Target sequence: MEKCEQMEIREGYIELYKILKLQNLVASGGEAKYVISEGMVLVNGSVETRKRKKIVPGDRVEFAGHLIMVTPGWSAT

Starting nanobody sequence: QVQLQESGGGLVQAGGSLRLSCAASGSIAGATLATWYRQAPGKQREWVATMKRDGSTNYASSVEGRFTLSRDNAKNTVYLQMNSLKPEDTAVYYCNLLLSPKFYWGQGTQVTVSS

Co-folded model of the target and the binder:
């Protein structure tokens, strides 16, 4: 079973390749785009090859055994 | 160009152990990820274990507690220690490295666990 992690975003979306960078699963944006184009990344259970796919709160991203749940950021102000 | 060669597979009785090696023809110190996958006949390829550059590891729940992933940068080798093997672990095991900017794959090593 893959490791489940949460990632908060304050914007309405984040591009798919940036998620991989922020989770330290790739060393660079170029590496992120490469692994996505190779069909190694799943979004909501389906292969996603669009490197700049807009990922919104509620989406799940999976790569190399890591499952990342994108969640909305909280502001208590 | 890095080439990967898996070894250490074979036939073993249930409850036994094997150590798989993934030897690289070049440095693995820069690898972003080191990952093992396996594929049993007639099934989809299954993720087994991943090590990040910082040495942190994650395992599939089906192998956690039984398998240990490690690496030796001086020998350019990644290891998968497999203990308490079950017939369900029977598969071809593939080593995968993410060495910027591309994946490198081994040819696979057969592991067969008999009851």

The target was an S4 RNA-binding domain protein from Desulfolithobacter dissulfuricans. The site comprised helical residues, among them Glu31, Tyr34, Val35 and Glu38, the Gln23 to Ser28 stretch, Met40, Phe63 to His66, and the N-terminus. Residues are numbered sequentially along each chain, without an antibody numbering scheme. All structures and outcomes described here were computed, and none was measured. Each step edited the current lead, initially the starting nanobody, which the model could not place on the target with confidence.

## Step 1: T32R

T32R put a long, positive side chain in place of the binder's CDR1 Thr32, whose contacts were unknown. Against the current lead, the variant lost on predicted affinity. Its placement was also uncertain, leaving no structural explanation.

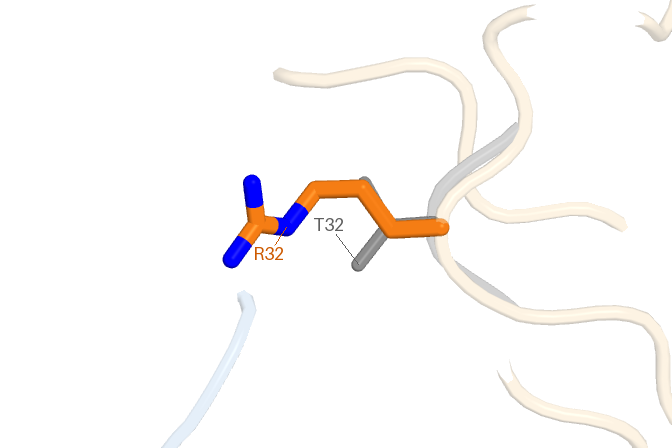
T32R, with the old binder overlaid on the new pose and no target residue near enough to draw; close-ups show old side chains in gray, new ones in orange and target residues in blue. The close-ups each come from a single predicted structure, whose polar contacts are dashed; the description keeps to bonds found in a majority of the models.

## Step 2: T32K

The binder was changed at the same threonine by T32K. Predicted binding was impaired. Again no reliable pose emerged, and neither basic residue had helped here.

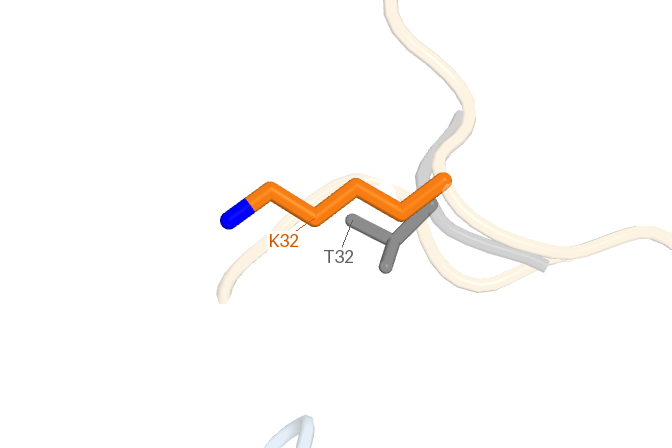
T32K, with the old binder overlaid on the new pose and no target residue within drawing range.

## Step 3: T32N and P101G

T32N introduced an amide in CDR1, while P101G replaced a rigid CDR3 proline with glycine; neither original residue had established contacts. The pair rendered the binder less sticky toward the target in the model. The pose stayed unresolved, and the two effects could not be separated.

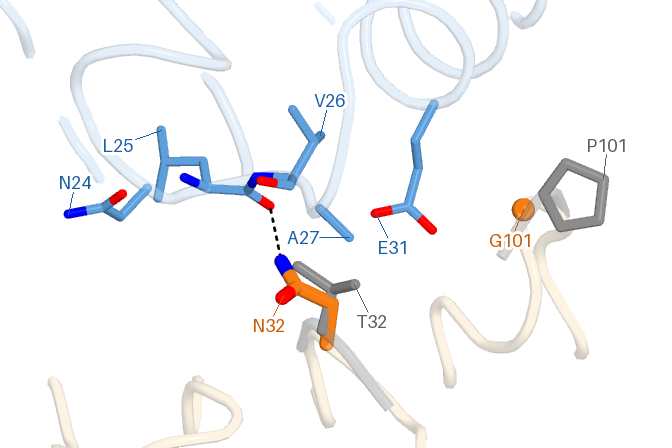
T32N and P101G, with target residues Asn24 to Ala27 and Glu31.

## Step 4: K52H

K52H exchanged the binder's CDR2 Lys52, as yet without known partners, for a shorter, mostly neutral histidine. The variant was predicted to underperform the current lead. No dependable structure was available to show why.

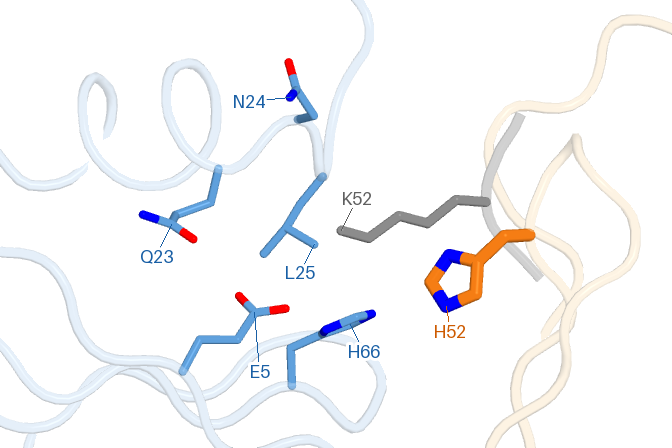
K52H, with target residues Glu5, Gln23, Asn24, Leu25 and His66.

## Step 5: L33K and N58L

L33K added a charge to CDR1 and L58 replaced a polar CDR2 residue through N58L, both at positions with undefined contacts. The binder's modelled grip loosened. With the pose still uncertain, neither edit could be singled out.

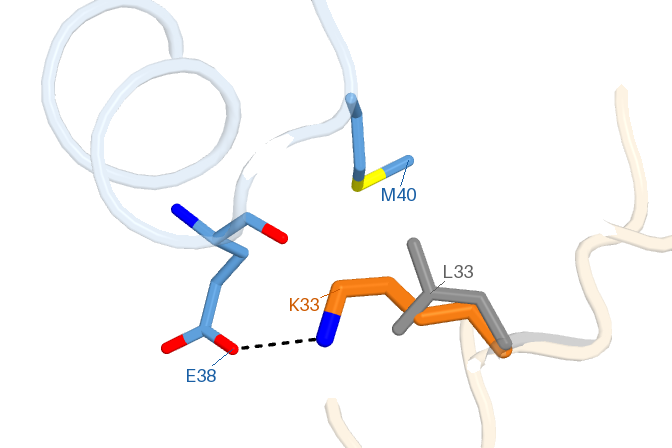
L33K, with the old binder overlaid on the new pose, and target residues Glu38 and Met40.

## Step 6: S100R and P101G

S100R and P101G altered neighbouring CDR3 residues whose contacts were likewise unknown. The variant won on predicted affinity by a large margin and became the current lead.

A confident pose now appeared. The binder's Gly101 hydrogen-bonded through its backbone to the target's Glu31, which Arg100 only grazed. Proline lacks a backbone NH and restricts loop shape, so its removal plausibly allowed this bond. Neither edit was tested alone, however, and P101G had not sufficed alongside T32N.

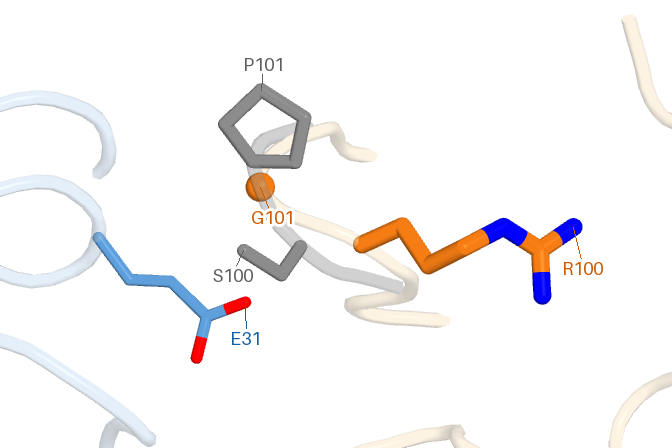
S100R and P101G, with the target's Glu31.

## Step 7: L98D

The binder was changed by L98D at a CDR3 leucine that rested against the target's Glu31, Tyr34 and Val35. Predicted binding was severely impaired, and the pose became unreliable. Aspartate probably gave up hydrophobic contact while bringing a negative charge close to that glutamate.

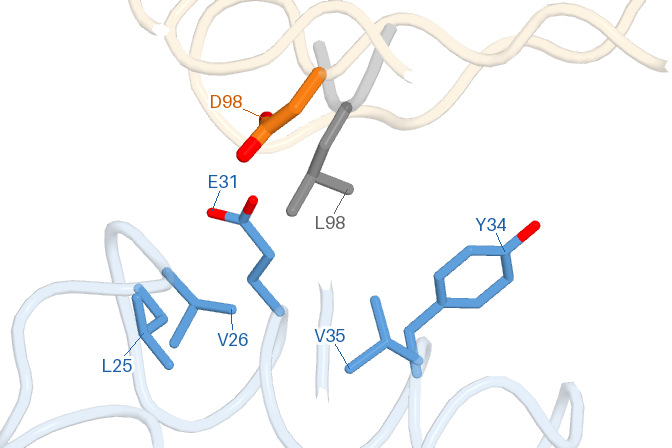
L98D, with target residues Leu25, Val26, Glu31, Tyr34 and Val35.

## Step 8: T32S

T32S removed a methyl group from the binder's Thr32, which now lay against the target's Val26 and hydrogen-bonded to Glu31. The edit made the binder stickier in the model and was carried forward.

Ser32 kept those interactions and added a hydrogen bond to the backbone of the target's Ala27, perhaps because the smaller residue could position its hydroxyl more freely. The gain came although the binder's Asn58 lost its hydrogen bond to the target's His66, and the binder's Trp105 left the target's Met40.

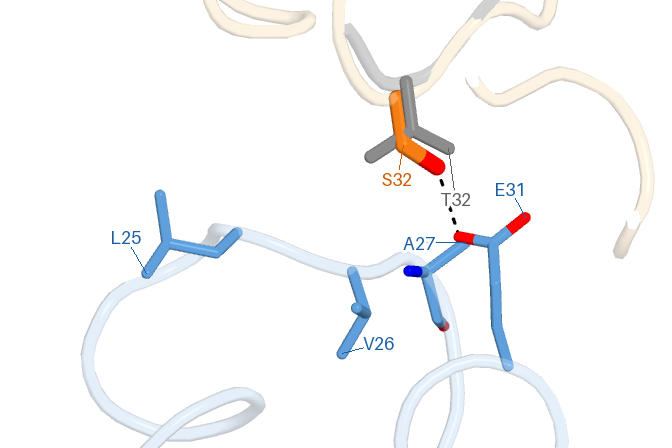
T32S, with target residues Leu25, Val26, Ala27 and Glu31.

## Step 9: T50P and F103L

T50P and F103L were applied together. The binder's CDR2 Thr50 had hydrogen-bonded to the backbone of the target's Ala64. Its CDR3 Phe103 had covered the target's Tyr34, Val35, Glu38, Met40 and Phe63, and made a backbone hydrogen bond to Tyr34.

The variant was predicted to underperform the current lead badly and could not be placed reliably. Proline has no hydroxyl and leucine offers less surface than an aromatic ring, so either edit, or both, could have been responsible.

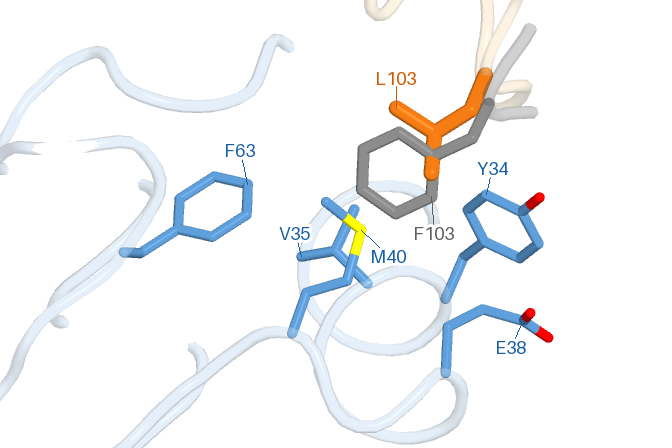
F103L, with target residues Tyr34, Val35, Glu38, Met40 and Phe63.

## Step 10: L33I

L33I moved the side-chain branch of the binder's Leu33, which nestled against the target's Leu25 and Phe63. The predicted grip loosened. Ile33 touched the same residues, so the contacts alone did not explain the loss; branching nearer the backbone may have fitted less well.

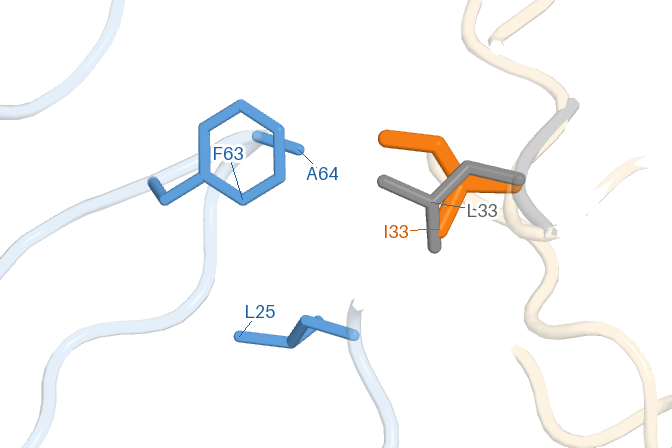
L33I, with target residues Leu25, Phe63 and Ala64.

## Step 11: L33Q

L33Q placed a polar amide at the same contact with the target's Leu25 and Phe63. Against the current lead, the variant lost heavily on predicted affinity and had no trustworthy pose. These nonpolar partners could probably offer the amide little in exchange for shedding its water.

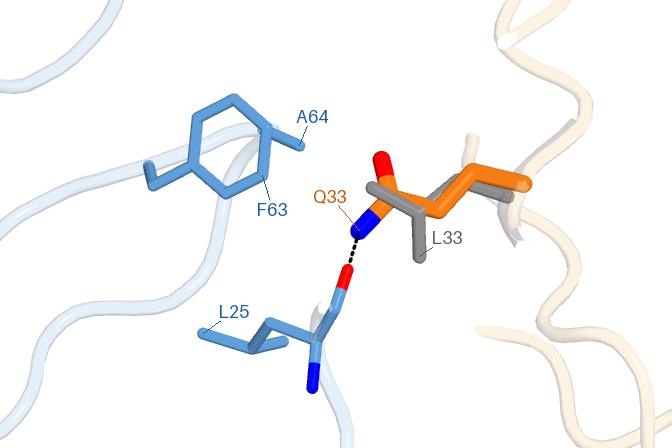
L33Q, with target residues Leu25, Phe63 and Ala64.

## Step 12: S32F

The binder was changed by S32F, at the serine that contacted the target's Val26 and hydrogen-bonded to Ala27 and Glu31. A large impairment was predicted, and the placement became uncertain. Phenylalanine has no hydroxyl and was probably too bulky for this space.

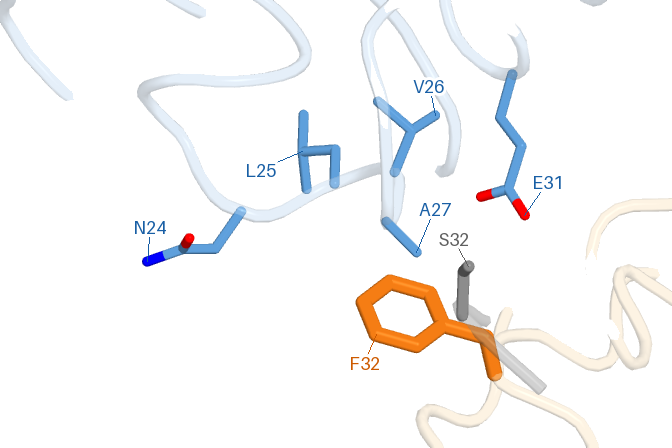
S32F, with target residues Asn24 to Ala27 and Glu31.

## Step 13: L33W

L33W enlarged the binder residue facing the target's Leu25 and Phe63. It rendered the binder far less sticky in the model, with no reliable pose. Taken with isoleucine and glutamine, this suggested that the patch required leucine's size and shape as well as its hydrophobicity.

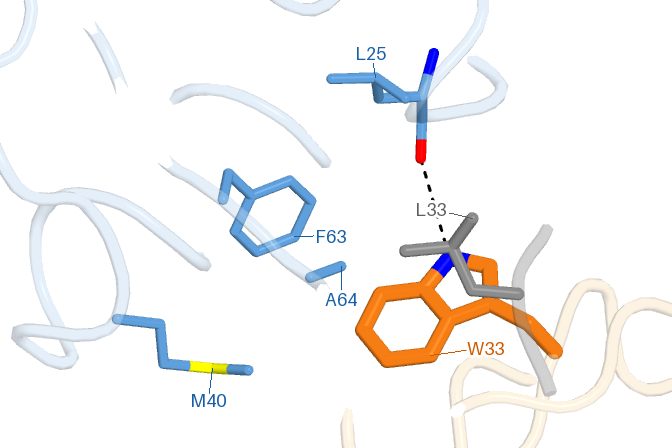
L33W, with target residues Leu25, Met40, Phe63 and Ala64.

## Step 14: G101N

G101N gave a side chain to the binder's Gly101, whose backbone bonded to the target's Glu31. The variant was predicted to outperform the current lead and replaced it.

Asn101 preserved the backbone bond and also packed against Glu31, while the binder's Trp105 regained contact with the target's Met40. Asparagine tolerates many of the turn conformations open to glycine, so it may have added surface without distorting the loop.

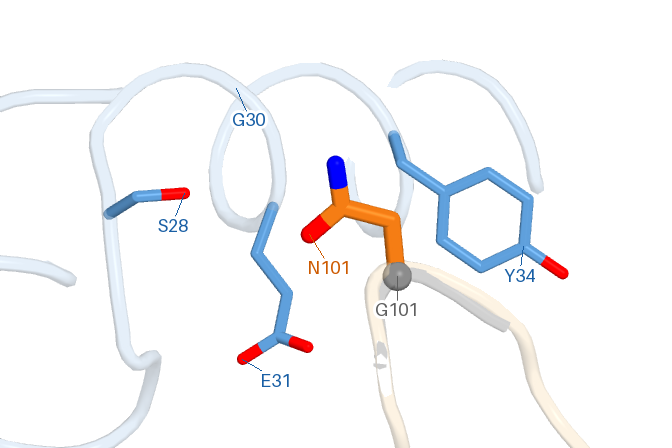
G101N, with target residues Ser28, Gly30, Glu31 and Tyr34.

## Step 15: L99V

L99V shortened the binder's CDR3 Leu99, which only brushed the target's Glu31. The modelled grip loosened. Val99 made the same marginal contact, and the binder's Arg100 even gained a backbone hydrogen bond to Glu31, so the contacts did not account for the result.

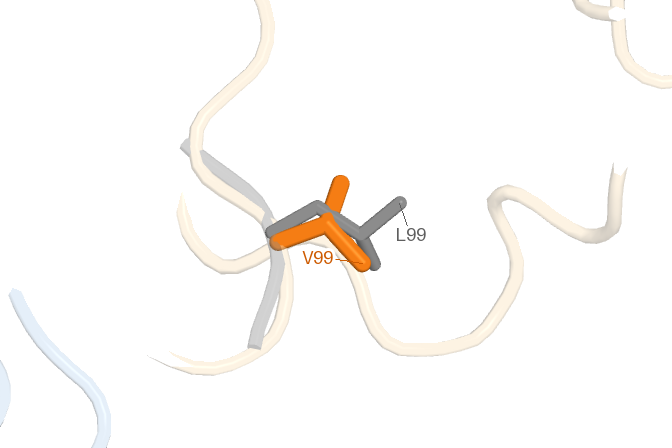
L99V, with no target residue close enough to draw.

## Step 16: S32P

S32P introduced proline where the binder's serine met the target's Val26, Ala27 and Glu31. The variant lost to the current lead by a wide margin in predicted affinity, and its pose was unresolved. Although compact, proline removed the hydroxyl and may also have strained CDR1.

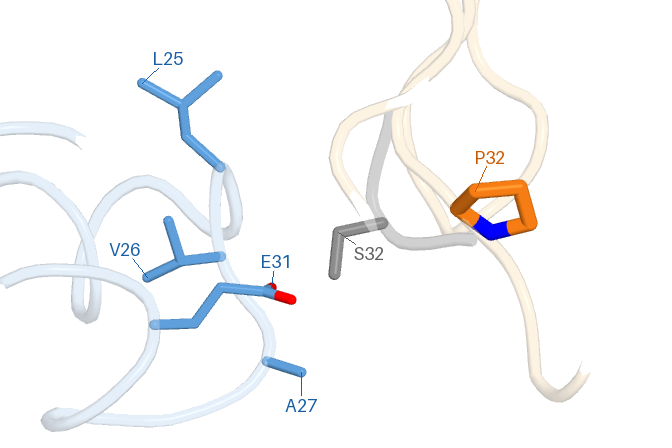
S32P, overlaid on the earlier design's pose, with target residues Leu25, Val26, Ala27 and Glu31.

## Step 17: L98V

The binder was changed by L98V, shortening the leucine that lay on the target's Glu31, Tyr34 and Val35. Predicted binding was greatly impaired, and no dependable pose remained. Since valine is nonpolar, charge could not explain both losses at this position; leucine's reach probably mattered too.

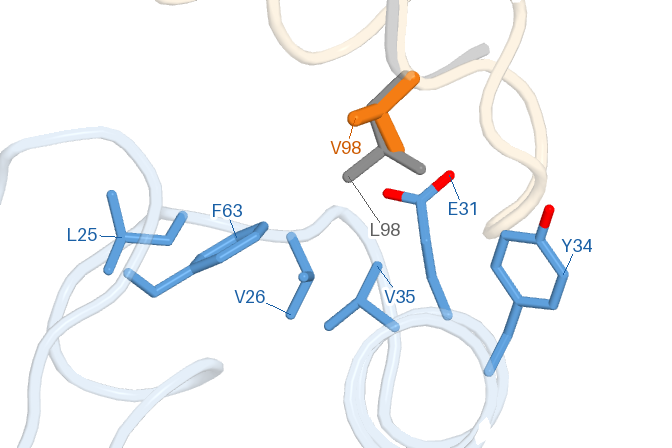
L98V, overlaid on the earlier design's pose, with target residues including Glu31, Tyr34 and Val35.

## Step 18: S32D

S32D put a carboxylate in place of the binder hydroxyl beside the target's Val26, Ala27 and Glu31. The modelled binder became much less sticky and could not be confidently positioned. Aspartate probably could not replace serine as a hydrogen-bond donor and would be expected to repel Glu31.

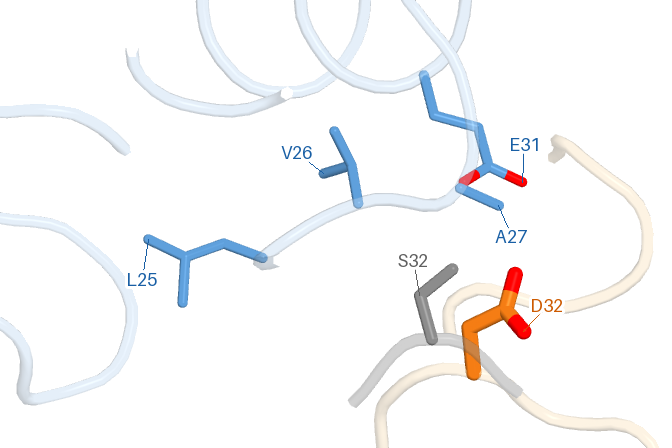
S32D, with target residues Leu25, Val26, Ala27 and Glu31.

## Step 19: R100Q

R100Q removed the charge from the binder's Arg100, which made only glancing contact with the target's Glu31. The variant was predicted to perform much like the current lead, which was retained. Gln100 touched Glu31 just as lightly, and the binder's Trp105 lost contact with the target's Met40. Neither that contact nor the arginine's charge therefore appeared essential.

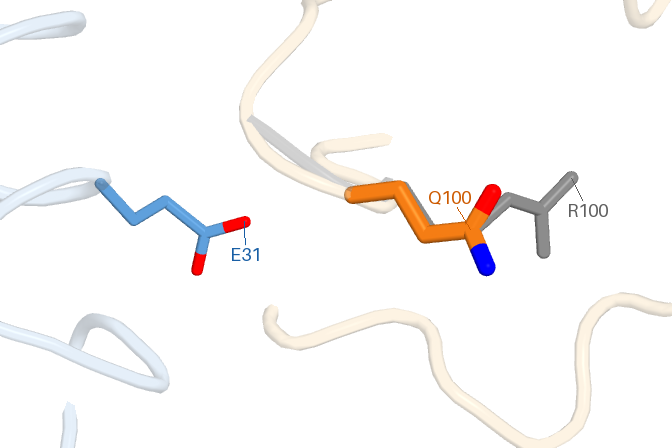
R100Q, with the target's Glu31.

## What the target favored

The best design overall came from step 14 and differed from the start by T32S, S100R and P101N. It had a confident modelled interface and far better predicted binding than the starting nanobody.

Final sequence: QVQLQESGGGLVQAGGSLRLSCAASGSIAGASLATWYRQAPGKQREWVATMKRDGSTNYASSVEGRFTLSRDNAKNTVYLQMNSLKPEDTAVYYCNLLLRNKFYWGQGTQVTVSS

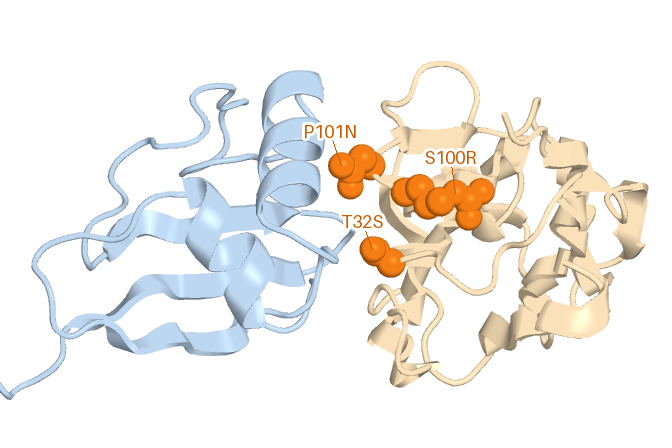
The final complex, with the target in pale blue, the binder in pale orange and side chains that differ from the start as orange spheres.

The predictions favored closely fitted hydrophobic side chains on the binder: Leu33 against the target's Leu25 and Phe63, and Leu98 against its Glu31, Tyr34 and Val35. The binder's Phe103 spread across the adjoining surface from Tyr34 to Met40 and Phe63, although it was never edited alone.

Around the target's Glu31, the predictions favored neutral hydrogen-bonding groups. Binder position 32 did best with serine, small and able to bond to both Glu31 and the Ala27 backbone. Position 101 did best with asparagine, combining a backbone bond with side-chain packing. Position 100 accepted arginine or glutamine, whereas position 99 preferred leucine to valine for unclear reasons.

The binder's Trp47 and Thr50 also hydrogen-bonded to the backbone of the target's Ala64, Lys52 to that of Gln23, and Ser61 to that of Met1, though the individual value of these bonds was not established. The predictions argued against acidic residues near the target's Glu31, bulk or proline at binder position 32, and polar, resized or differently branched replacements for the binder's Leu33 and Leu98.